# Fitting a nanobody to an arginine-rich patch on a UPF0102 protein

The site on this target, the UPF0102 protein JJ950_11425 from Hyphomicrobiales, posed a mixed chemical problem. A helix presented arginines among hydrophobic side chains, with an acidic loop and nonpolar strand residues nearby. A binder had to accommodate both charges while covering the greasy surface between them. Every structure here was predicted, and every binding outcome was inferred from those models rather than measured.

Target sequence: MADRQKAYRTGLQAEEIAARFLRSLGLEEIDRRARMAGGEIDLVVEDAETLVFVEVKARARLSDGVEAVSARQQSRIRAGLRAWLAAHDEDGARMASQNVRCDVVVVAPGHDPLHIPNAFSAAEDGGF

Starting nanobody: QVQLVESGGGLVQSGDSLRLSCTASGRSVRLVAMGWYRQAPGKRRELVADIIGNNLAFYADSVKGRFTISRDNTKDTVYLQMNSLKPEDTAVYYCNAVAGRTGEEYWGKGTQVTVSS

Predicted structure:
């Protein structure tokens, strides 16, 4: 019961927990709650080879966060990612040096975050 | 400034495969996303597949597991491999791309795909 009340707290706390967890994995935060046309991106993190867009789910239990991302939510995330890259990869330097990935991090009170890397389908590489 | 040219459409039988390609040409500009939309007669244009950056794919539920999007950045070309085609896949398929810097969106003229029963 108390765990549900803590999970009821703001998404701001869940995003901070997710960002700290991802930093412990070597992924540094470069944007948070990025407002884009069509949506908001919860976190953007990176290392030298990878740019990661992160959807943060705050839940009472970790098992509640493993559900598939809905079609509507995928459409919102997709629109935001297109806009984010347009604004932040003007000359193509990121595309030349980084792969792009979308992850889910589930945060529940009393547990370490659950990290679901590559939560969306990866495209086949047409020539790499 | 950028022209998108689709190819690979045609008439096929149910269960067949087709591979669409779309090549960007014109001014040198980085395309941060490329994708495919389709429009059947009397219907709204809908997303089929989108690739963001070099490798992050999104698919419409109706095509998951049958279609695969891929991108060759050395040629500014996006592909759509369409397997297990159904009559419901009949539509004009349009290439789409988004440029870095401005977010400007470009559309191809489309290529017809017709799947007979």
């Amino acid at each position: 019961m108390a765990d549900r009340q803590k999970a009821y707290r703001t998404g701001l706390q869940a995003e901070e927990i997710a960002a700290r967890f991802l930093r412990s994995l070597g992924l540094e935060e470069i944007d948070r709650r990025a407002r884009m046309a069509g949506g908001e991106i919860d976190l953007v993190v990176e290392d030298a080879e990878t740019l990661v867009f992160v959807e943060v789910k705050a839940r009472a239990r970790l098992s509640d966060g493993v559900e598939a991302v809905s079609a509507r939510q995928q459409s919102r995330i997709r629109a935001g990612l297109r806009a984010w890259l347009a604004a932040h990869d003007e000359d193509g330097a990121r595309m030349a040096s980084q792969n792009v990935r979308c992850d889910v991090v589930v945060v529940a009170p009393g547990h370490d975050p659950l990290h679901i890397p590559n939560a969306f389908s990866a495209a086949e590489d047409g020539g790499f | 400034q950028v022209q998108l040219v689709e190819s690979g459409g045609g008439l096929v039988q149910s269960g067949d495969s087709l591979r669409l390609s779309c090549t960007a040409s014109g001014r040198s500009v980085r395309l941060v996303a490329m994708g495919w939309y389709r429009q059947a007669p009397g219907k709204r244009r809908e997303l089929v597949a989108d690739i963001i950056g070099n490798n992050l794919a999104f698919y419409a539920d109706s095509v998951k597991g049958r279609f695969t999007i891929s991108r060759d950045n050395t040629k500014d070309t996006v592909y759509l491999q369409m397997n297990s085609l159904k009559p419901e896949d009949t539509a004009v398929y349009y290439c789409n791309a988004v440029a870095g810097r401005t977010g400007e969106e470009y559309w191809g003229k489309g290529t017809q795909v017709t799947v007979s029963s």

Numbering runs sequentially along each chain, without an antibody scheme. Target residues are labelled as such, and all others belong to the nanobody. A script chose the mutations and applied them to the parent sequence, meaning the best design up to that point.

## 1. Leu31Ile/Ile52Glu

Leu31 in CDR1 grazed target Met95, while Ile52 in CDR2 lay against target Arg78, Leu81, Arg82 and Leu85. This mutant was predicted to bind far less avidly than the parent sequence and was dropped. No reliable pose emerged. Burying a carboxylate against leucines may have cost more than the nearby arginines could repay, although the two mutations were not separated.

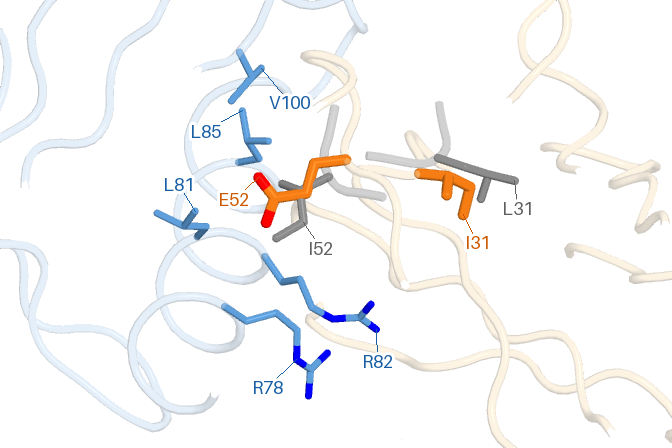
Leu31Ile/Ile52Glu overlaid on the parent pose near target Arg78, Leu81, Arg82 and Leu85, with old side chains gray, new ones orange and target residues blue. Dashes in these pictures mark polar contacts in a single prediction; a bond that most other predictions lack is treated as absent in the text.

## 2. Arg30His/Val98Leu

Arg30 in CDR1 hydrogen-bonded to the backbone of target Asp91 and touched target Gly92. Val98 in CDR3 only brushed target Arg82 and Ala86. The computed outcome was a gain in binding, and both mutations entered the parent sequence.

His30 hydrogen-bonded to the side chain and backbone of target Asp89 and nestled against target Asp91, Gly92 and Met95. Leu98 now rested on target Arg82 and Ala86, though CDR2 lost some packing on the target's strand. The compact ring may have suited the acidic loop, and the longer leucine may have closed a gap. Neither could take sole credit.

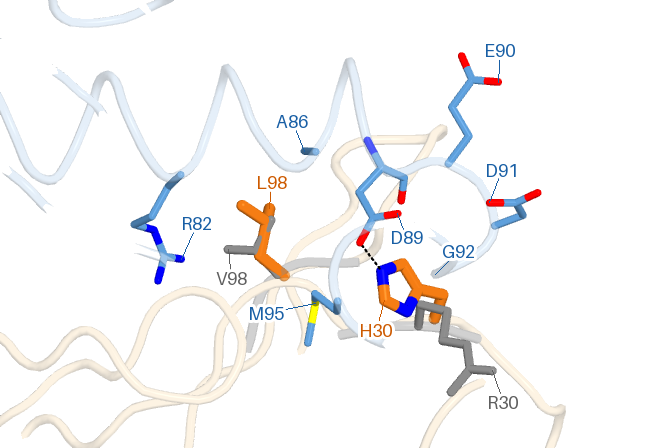
Arg30His/Val98Leu with target Arg82, Ala86, Asp89, Asp91 and Met95.

## 3. His30Gly/Val32Phe/Asn54Arg/Gly100Lys

His30 held the target's acidic loop, and Val32 sat on target Leu85, Ala86 and Met95. Asn54 bonded to the backbone of target Met95, while Gly100 skimmed target Ala86, Asp89 and Glu90. In the prediction, this set hurt binding badly and was discarded. Without a trustworthy pose, I could only suspect that losing the histidine and crowding the valine's spot both contributed.

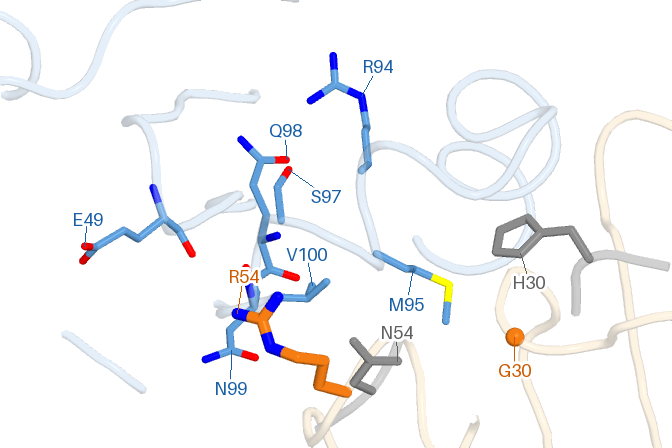
His30Gly and Asn54Arg overlaid on the parent pose near target Arg94, Met95 and Asn99.

## 4. Arg101His

Arg101 in CDR3 made a main-chain hydrogen bond with target Ala86 and leaned on target Glu90. The change seemed to do nothing for predicted binding, so arginine stayed. Histidine kept both contacts, suggesting that a full positive charge mattered little here.

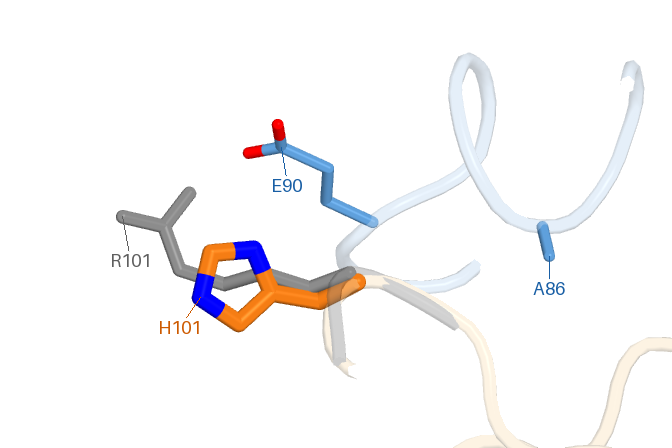
Arg101His beside target Ala86 and Glu90.

## 5. Asn96Tyr

Asn96, at the base of CDR3, hydrogen-bonded to target Arg82. The tyrosine mutant was expected to bind far more weakly and was not kept.

Tyr96 still bonded to that arginine and even packed against it. However, Ala33 and Asp50 lost their contacts with it, including the Asp50 salt bridge. The bulky ring probably disturbed the arginine's seating, so a contact gained locally came at the neighbours' expense.

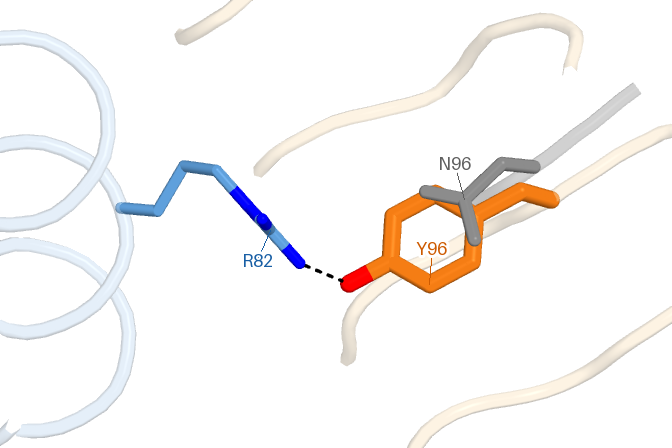
Asn96Tyr beside target Arg82.

## 6. Ile52Leu/Leu56Thr/Phe58Ile/Leu98Trp

These positions covered much of the central interface. Ile52 touched target Arg78, Leu81 and Arg82, Leu56 touched target Val100, Phe58 touched target Arg78, Leu81 and Phe120, and Leu98 touched target Arg82 and Ala86. The modelled result was a large loss of binding, leaving the parent sequence unchanged. No dependable complex formed. Reshaping so much hydrophobic surface at once plausibly spoiled the fit.

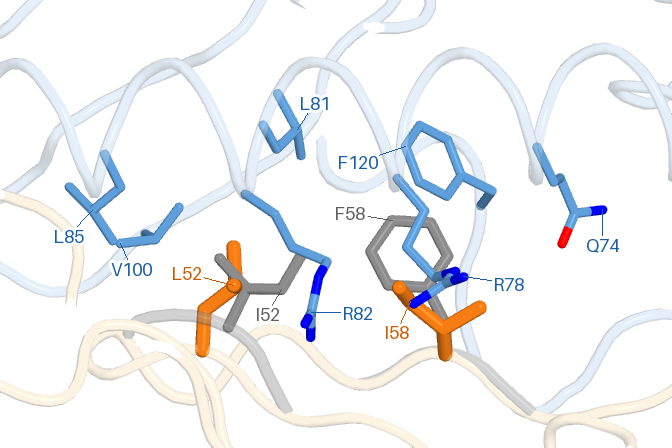
Ile52Leu and Phe58Ile overlaid on the parent pose near target Arg78, Leu81 and Phe120.

## 7. Phe58Tyr/Asn96His/Leu98Tyr/Glu105Asp

Phe58 lay on target Arg78, Leu81 and Phe120. The other three residues all met target Arg82: Asn96 by a hydrogen bond, Leu98 by packing and Glu105 by a salt bridge. The combination was predicted to hurt binding severely and was set aside.

The pose shifted. Tyr58 retained only target Arg78. Tyr98 still packed on target Arg82, but His96 hardly reached it, and Asp105 had no stable partner. His30, Val32 and Leu47 also lost contacts. Aspartate may have been too short for the salt bridge, and the hydroxyl at 58 unwelcome in a nonpolar spot, but the shift blurred individual causes.

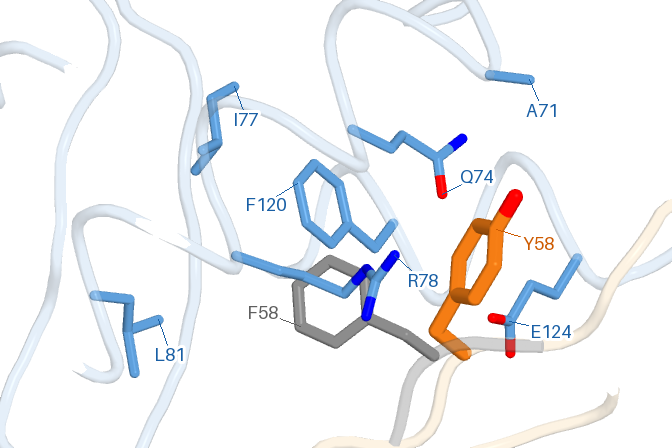
Phe58Tyr with target Ile77, Arg78, Leu81 and Phe120.

## 8. Leu56Ile

Leu56 in CDR2 packed only on target Val100. This mutation was predicted to help, and it was carried forward.

Ile56 reached target Phe53, Leu81, Val100, Arg101 and Cys102. Asn54 and Asn55 gave up their bonds to the backbone of target Met95 and Val100. In exchange, Asn55 and Ala57 formed main-chain hydrogen bonds with target Ala122 and Phe120, respectively. Isoleucine branches at the beta carbon and favors an extended backbone, which may have helped CDR2 both fill the hydrophobic patch and pair with the target's C-terminal loop.

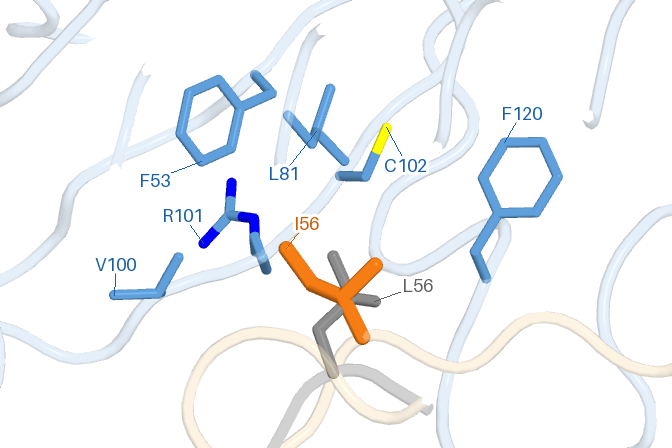
Leu56Ile among target Phe53, Leu81, Val100 and Cys102.

## 9. Arg101Gly

Arg101 now just rested against target Glu90. Glycine was expected to bind about as avidly, and the parent sequence stood. Gly101 lost that packing but made the main-chain bond with target Ala86. Together with the histidine mutant, this suggested that the side chain was dispensable.

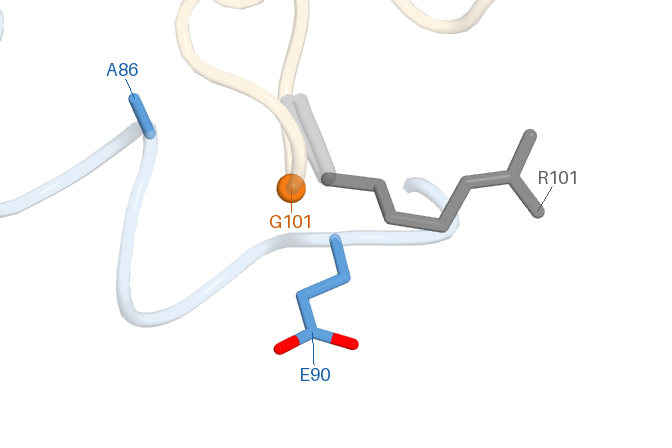
Arg101Gly beside target Ala86 and Glu90.

## 10. Gly100Ala

Gly100 in CDR3 lightly touched target Ala86, Asp89 and Glu90. The computed outcome was no real change in binding, so glycine remained. The new methyl group met target Glu90 while Leu98 lost target Ala86, perhaps an even trade.

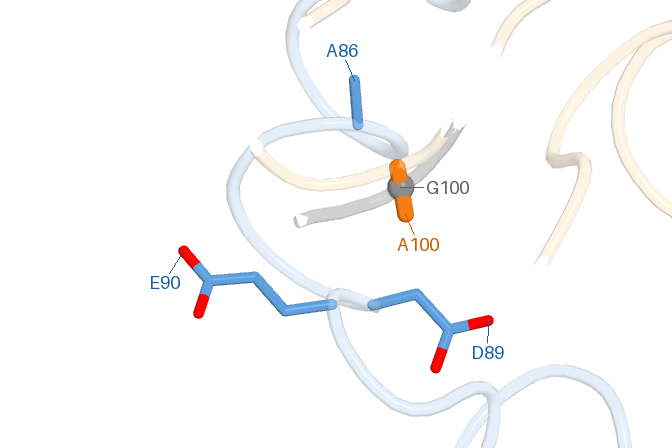
Gly100Ala near target Ala86, Asp89 and Glu90.

## 11. His30Arg/Ile56Leu/Gly100Ala/Arg101Gly

His30 bonded to target Asp89, Ile56 filled the patch around target Val100, and Gly100 and Arg101 bordered target Glu90. The models indicated that this set hurt binding, and it was rejected.

Arg30 touched only target Asp91, and Leu56 only target Val100. The main-chain pairing with target Phe120 and Ala122 vanished as Asn55 returned to its earlier partners. Ala100 made little contact, and Gly101 bonded to target Ala86. Since those last two mutations had each looked neutral alone, the reversions at 30 and 56 were the likelier cause.

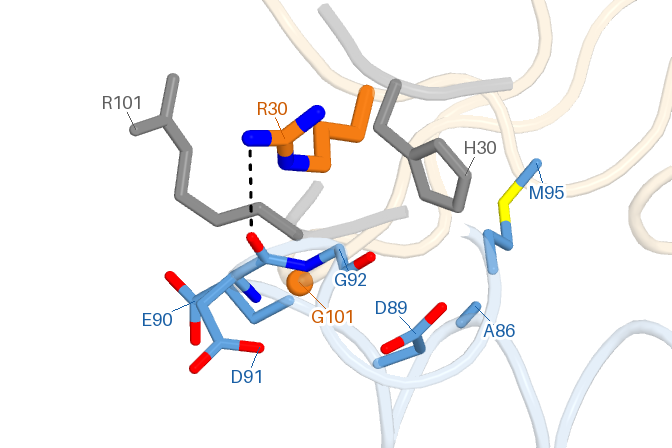
His30Arg and Arg101Gly with target Ala86, Asp89, Glu90 and Asp91.

## 12. Ala57Gly/Leu98Gln/Arg101Gly/Glu104Val

Ala57 paired with the backbone of target Phe120 and touched target Ala122. Leu98 packed on target Arg82 and Ala86, Arg101 touched target Glu90, and Glu104 had no lasting contact. This mutant was predicted to bind better, and all four mutations joined the parent sequence.

Gly57 kept the backbone bond, and Ile51 now packed on target Ala122, possibly using room the methyl group had vacated. Gln98 both packed on and hydrogen-bonded to target Arg82, while Asp50 lost its packing there but kept the salt bridge. Gly101 bonded to target Ala86, and Val104 stayed clear of the target. An amide oxygen is a good acceptor for arginine, making Gln98 a plausible contributor, though it was never tested alone.

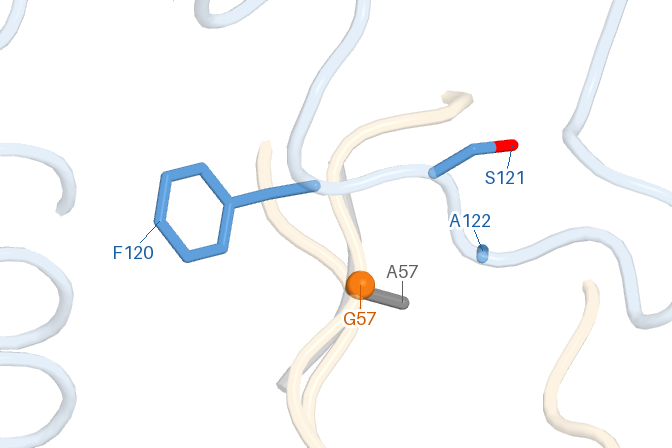
Ala57Gly beside target Phe120, Ser121 and Ala122.

## 13. Gly53Asp/Gly57Ile

Gly53 in CDR2 grazed target Leu85 and Met95, and Gly57 paired with target Phe120. The predicted outcome was a large loss of binding, so both glycines stayed.

The nanobody docked differently, with Asp53 lacking a steady partner and Ile57 just brushing target Asp112. Position 57 had accommodated alanine, but isoleucine may have been too large for the close backbone approach. A charge at 53, beside nonpolar residues, was another suspect.

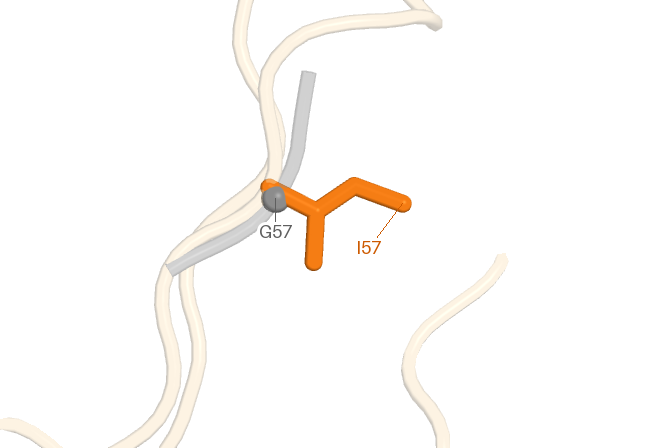
Gly57Ile with the parent nanobody overlaid on the mutant's pose, and no target residue near enough to draw.

## 14. Gly53Tyr/Phe58Ile/Asn96Trp/Gln98Trp

Gly53 skirted target Leu85 and Met95, and Phe58 now contacted target Gln74, Ile77, Arg78, Leu81 and Phe120. Asn96 and Gln98 both hydrogen-bonded to target Arg82. These mutations were predicted to hurt binding greatly and were dropped. No credible pose was found. Replacing both amides with tryptophans probably crowded the arginine, echoing Asn96Tyr, although the other two mutations could also have mattered.

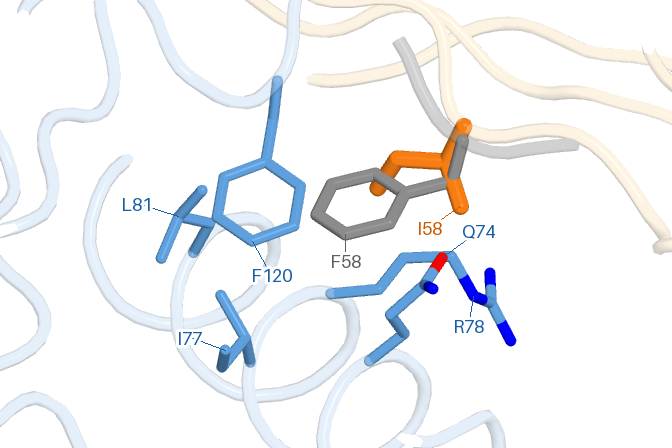
Phe58Ile overlaid on the parent pose near target Gln74, Ile77, Arg78, Leu81 and Phe120.

## 15. Gly35Ser/Asp50Ala/Ile51Leu/Phe58Trp

Gly35 scarcely touched target Arg82, whereas Asp50 formed salt bridges with both target Arg78 and Arg82. Ile51 met target Ala122, and Phe58 lay between the target's helix and its Phe120. The set seemed to do serious harm to predicted binding and was discarded. The pose was too uncertain to interpret, but removing a countercharge shared by both arginines was a likely contributor.

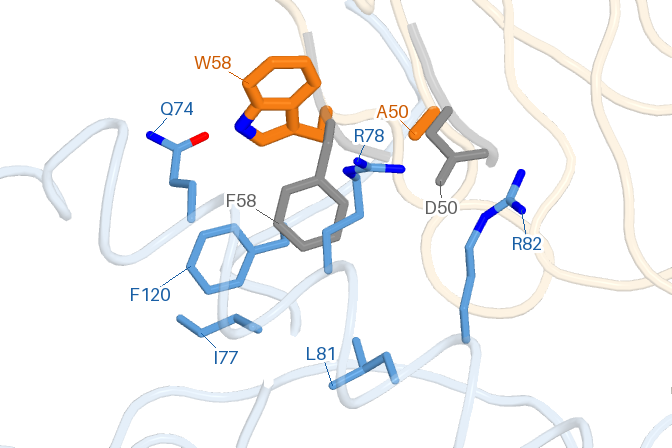
Asp50Ala and Phe58Trp overlaid on the parent pose near target Arg78, Leu81, Arg82 and Phe120.

## 16. Asn54Asp

Asn54 by now made only glancing contact with target Met95. The aspartate mutant was expected to bind as avidly as the parent sequence, which was retained. Asp54 was equally detached, so its charge probably had little to act on.

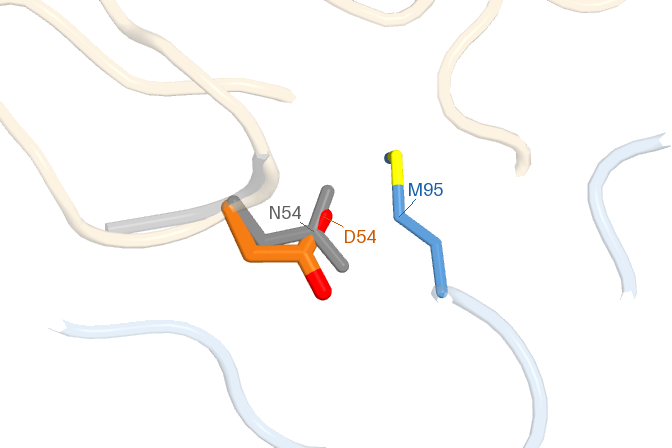
Asn54Asp near target Met95.

## What the predictions favor at this site

The best design was mutant 12, carrying Arg30His/Leu56Ile/Ala57Gly/Val98Gln/Arg101Gly/Glu104Val relative to the start. Its interface was modelled with confidence, and it was predicted to bind far better than the starting nanobody.

Final sequence: QVQLVESGGGLVQSGDSLRLSCTASGRSVHLVAMGWYRQAPGKRRELVADIIGNNIGFYADSVKGRFTISRDNTKDTVYLQMNSLKPEDTAVYYCNAQAGGTGVEYWGKGTQVTVSS

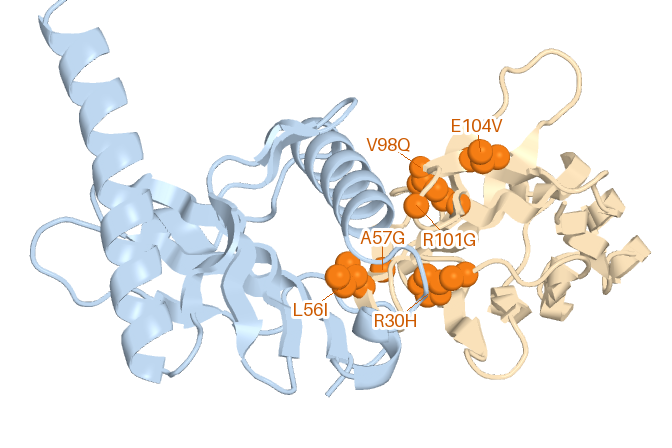
The final complex, with the target pale blue, the nanobody pale orange and side chains that differ from the start as orange spheres.

The predictions favored compact or flexible polar partners for the target's arginines. Asp50 bridged both, Tyr37 bonded to target Arg78, and Asn96, Gln98 and Glu105 surrounded target Arg82. Alongside them, the models favored closely fitted hydrophobic residues: Val32, Ile52, Phe58 and Ile56, the only improvement isolated by a single mutation. A small residue at 57 suited backbone pairing with target Phe120, and histidine at 30 suited the acidic loop. Positions 54, 100 and 101 tolerated the single substitutions tried.

The clearest thing to avoid was a bulky ring at 96. Changing Phe58, removing Asp50, shortening Glu105, charging position 52 and putting large residues at 53 or 57 all accompanied large predicted losses, but only in combinations, so those warnings remained less certain.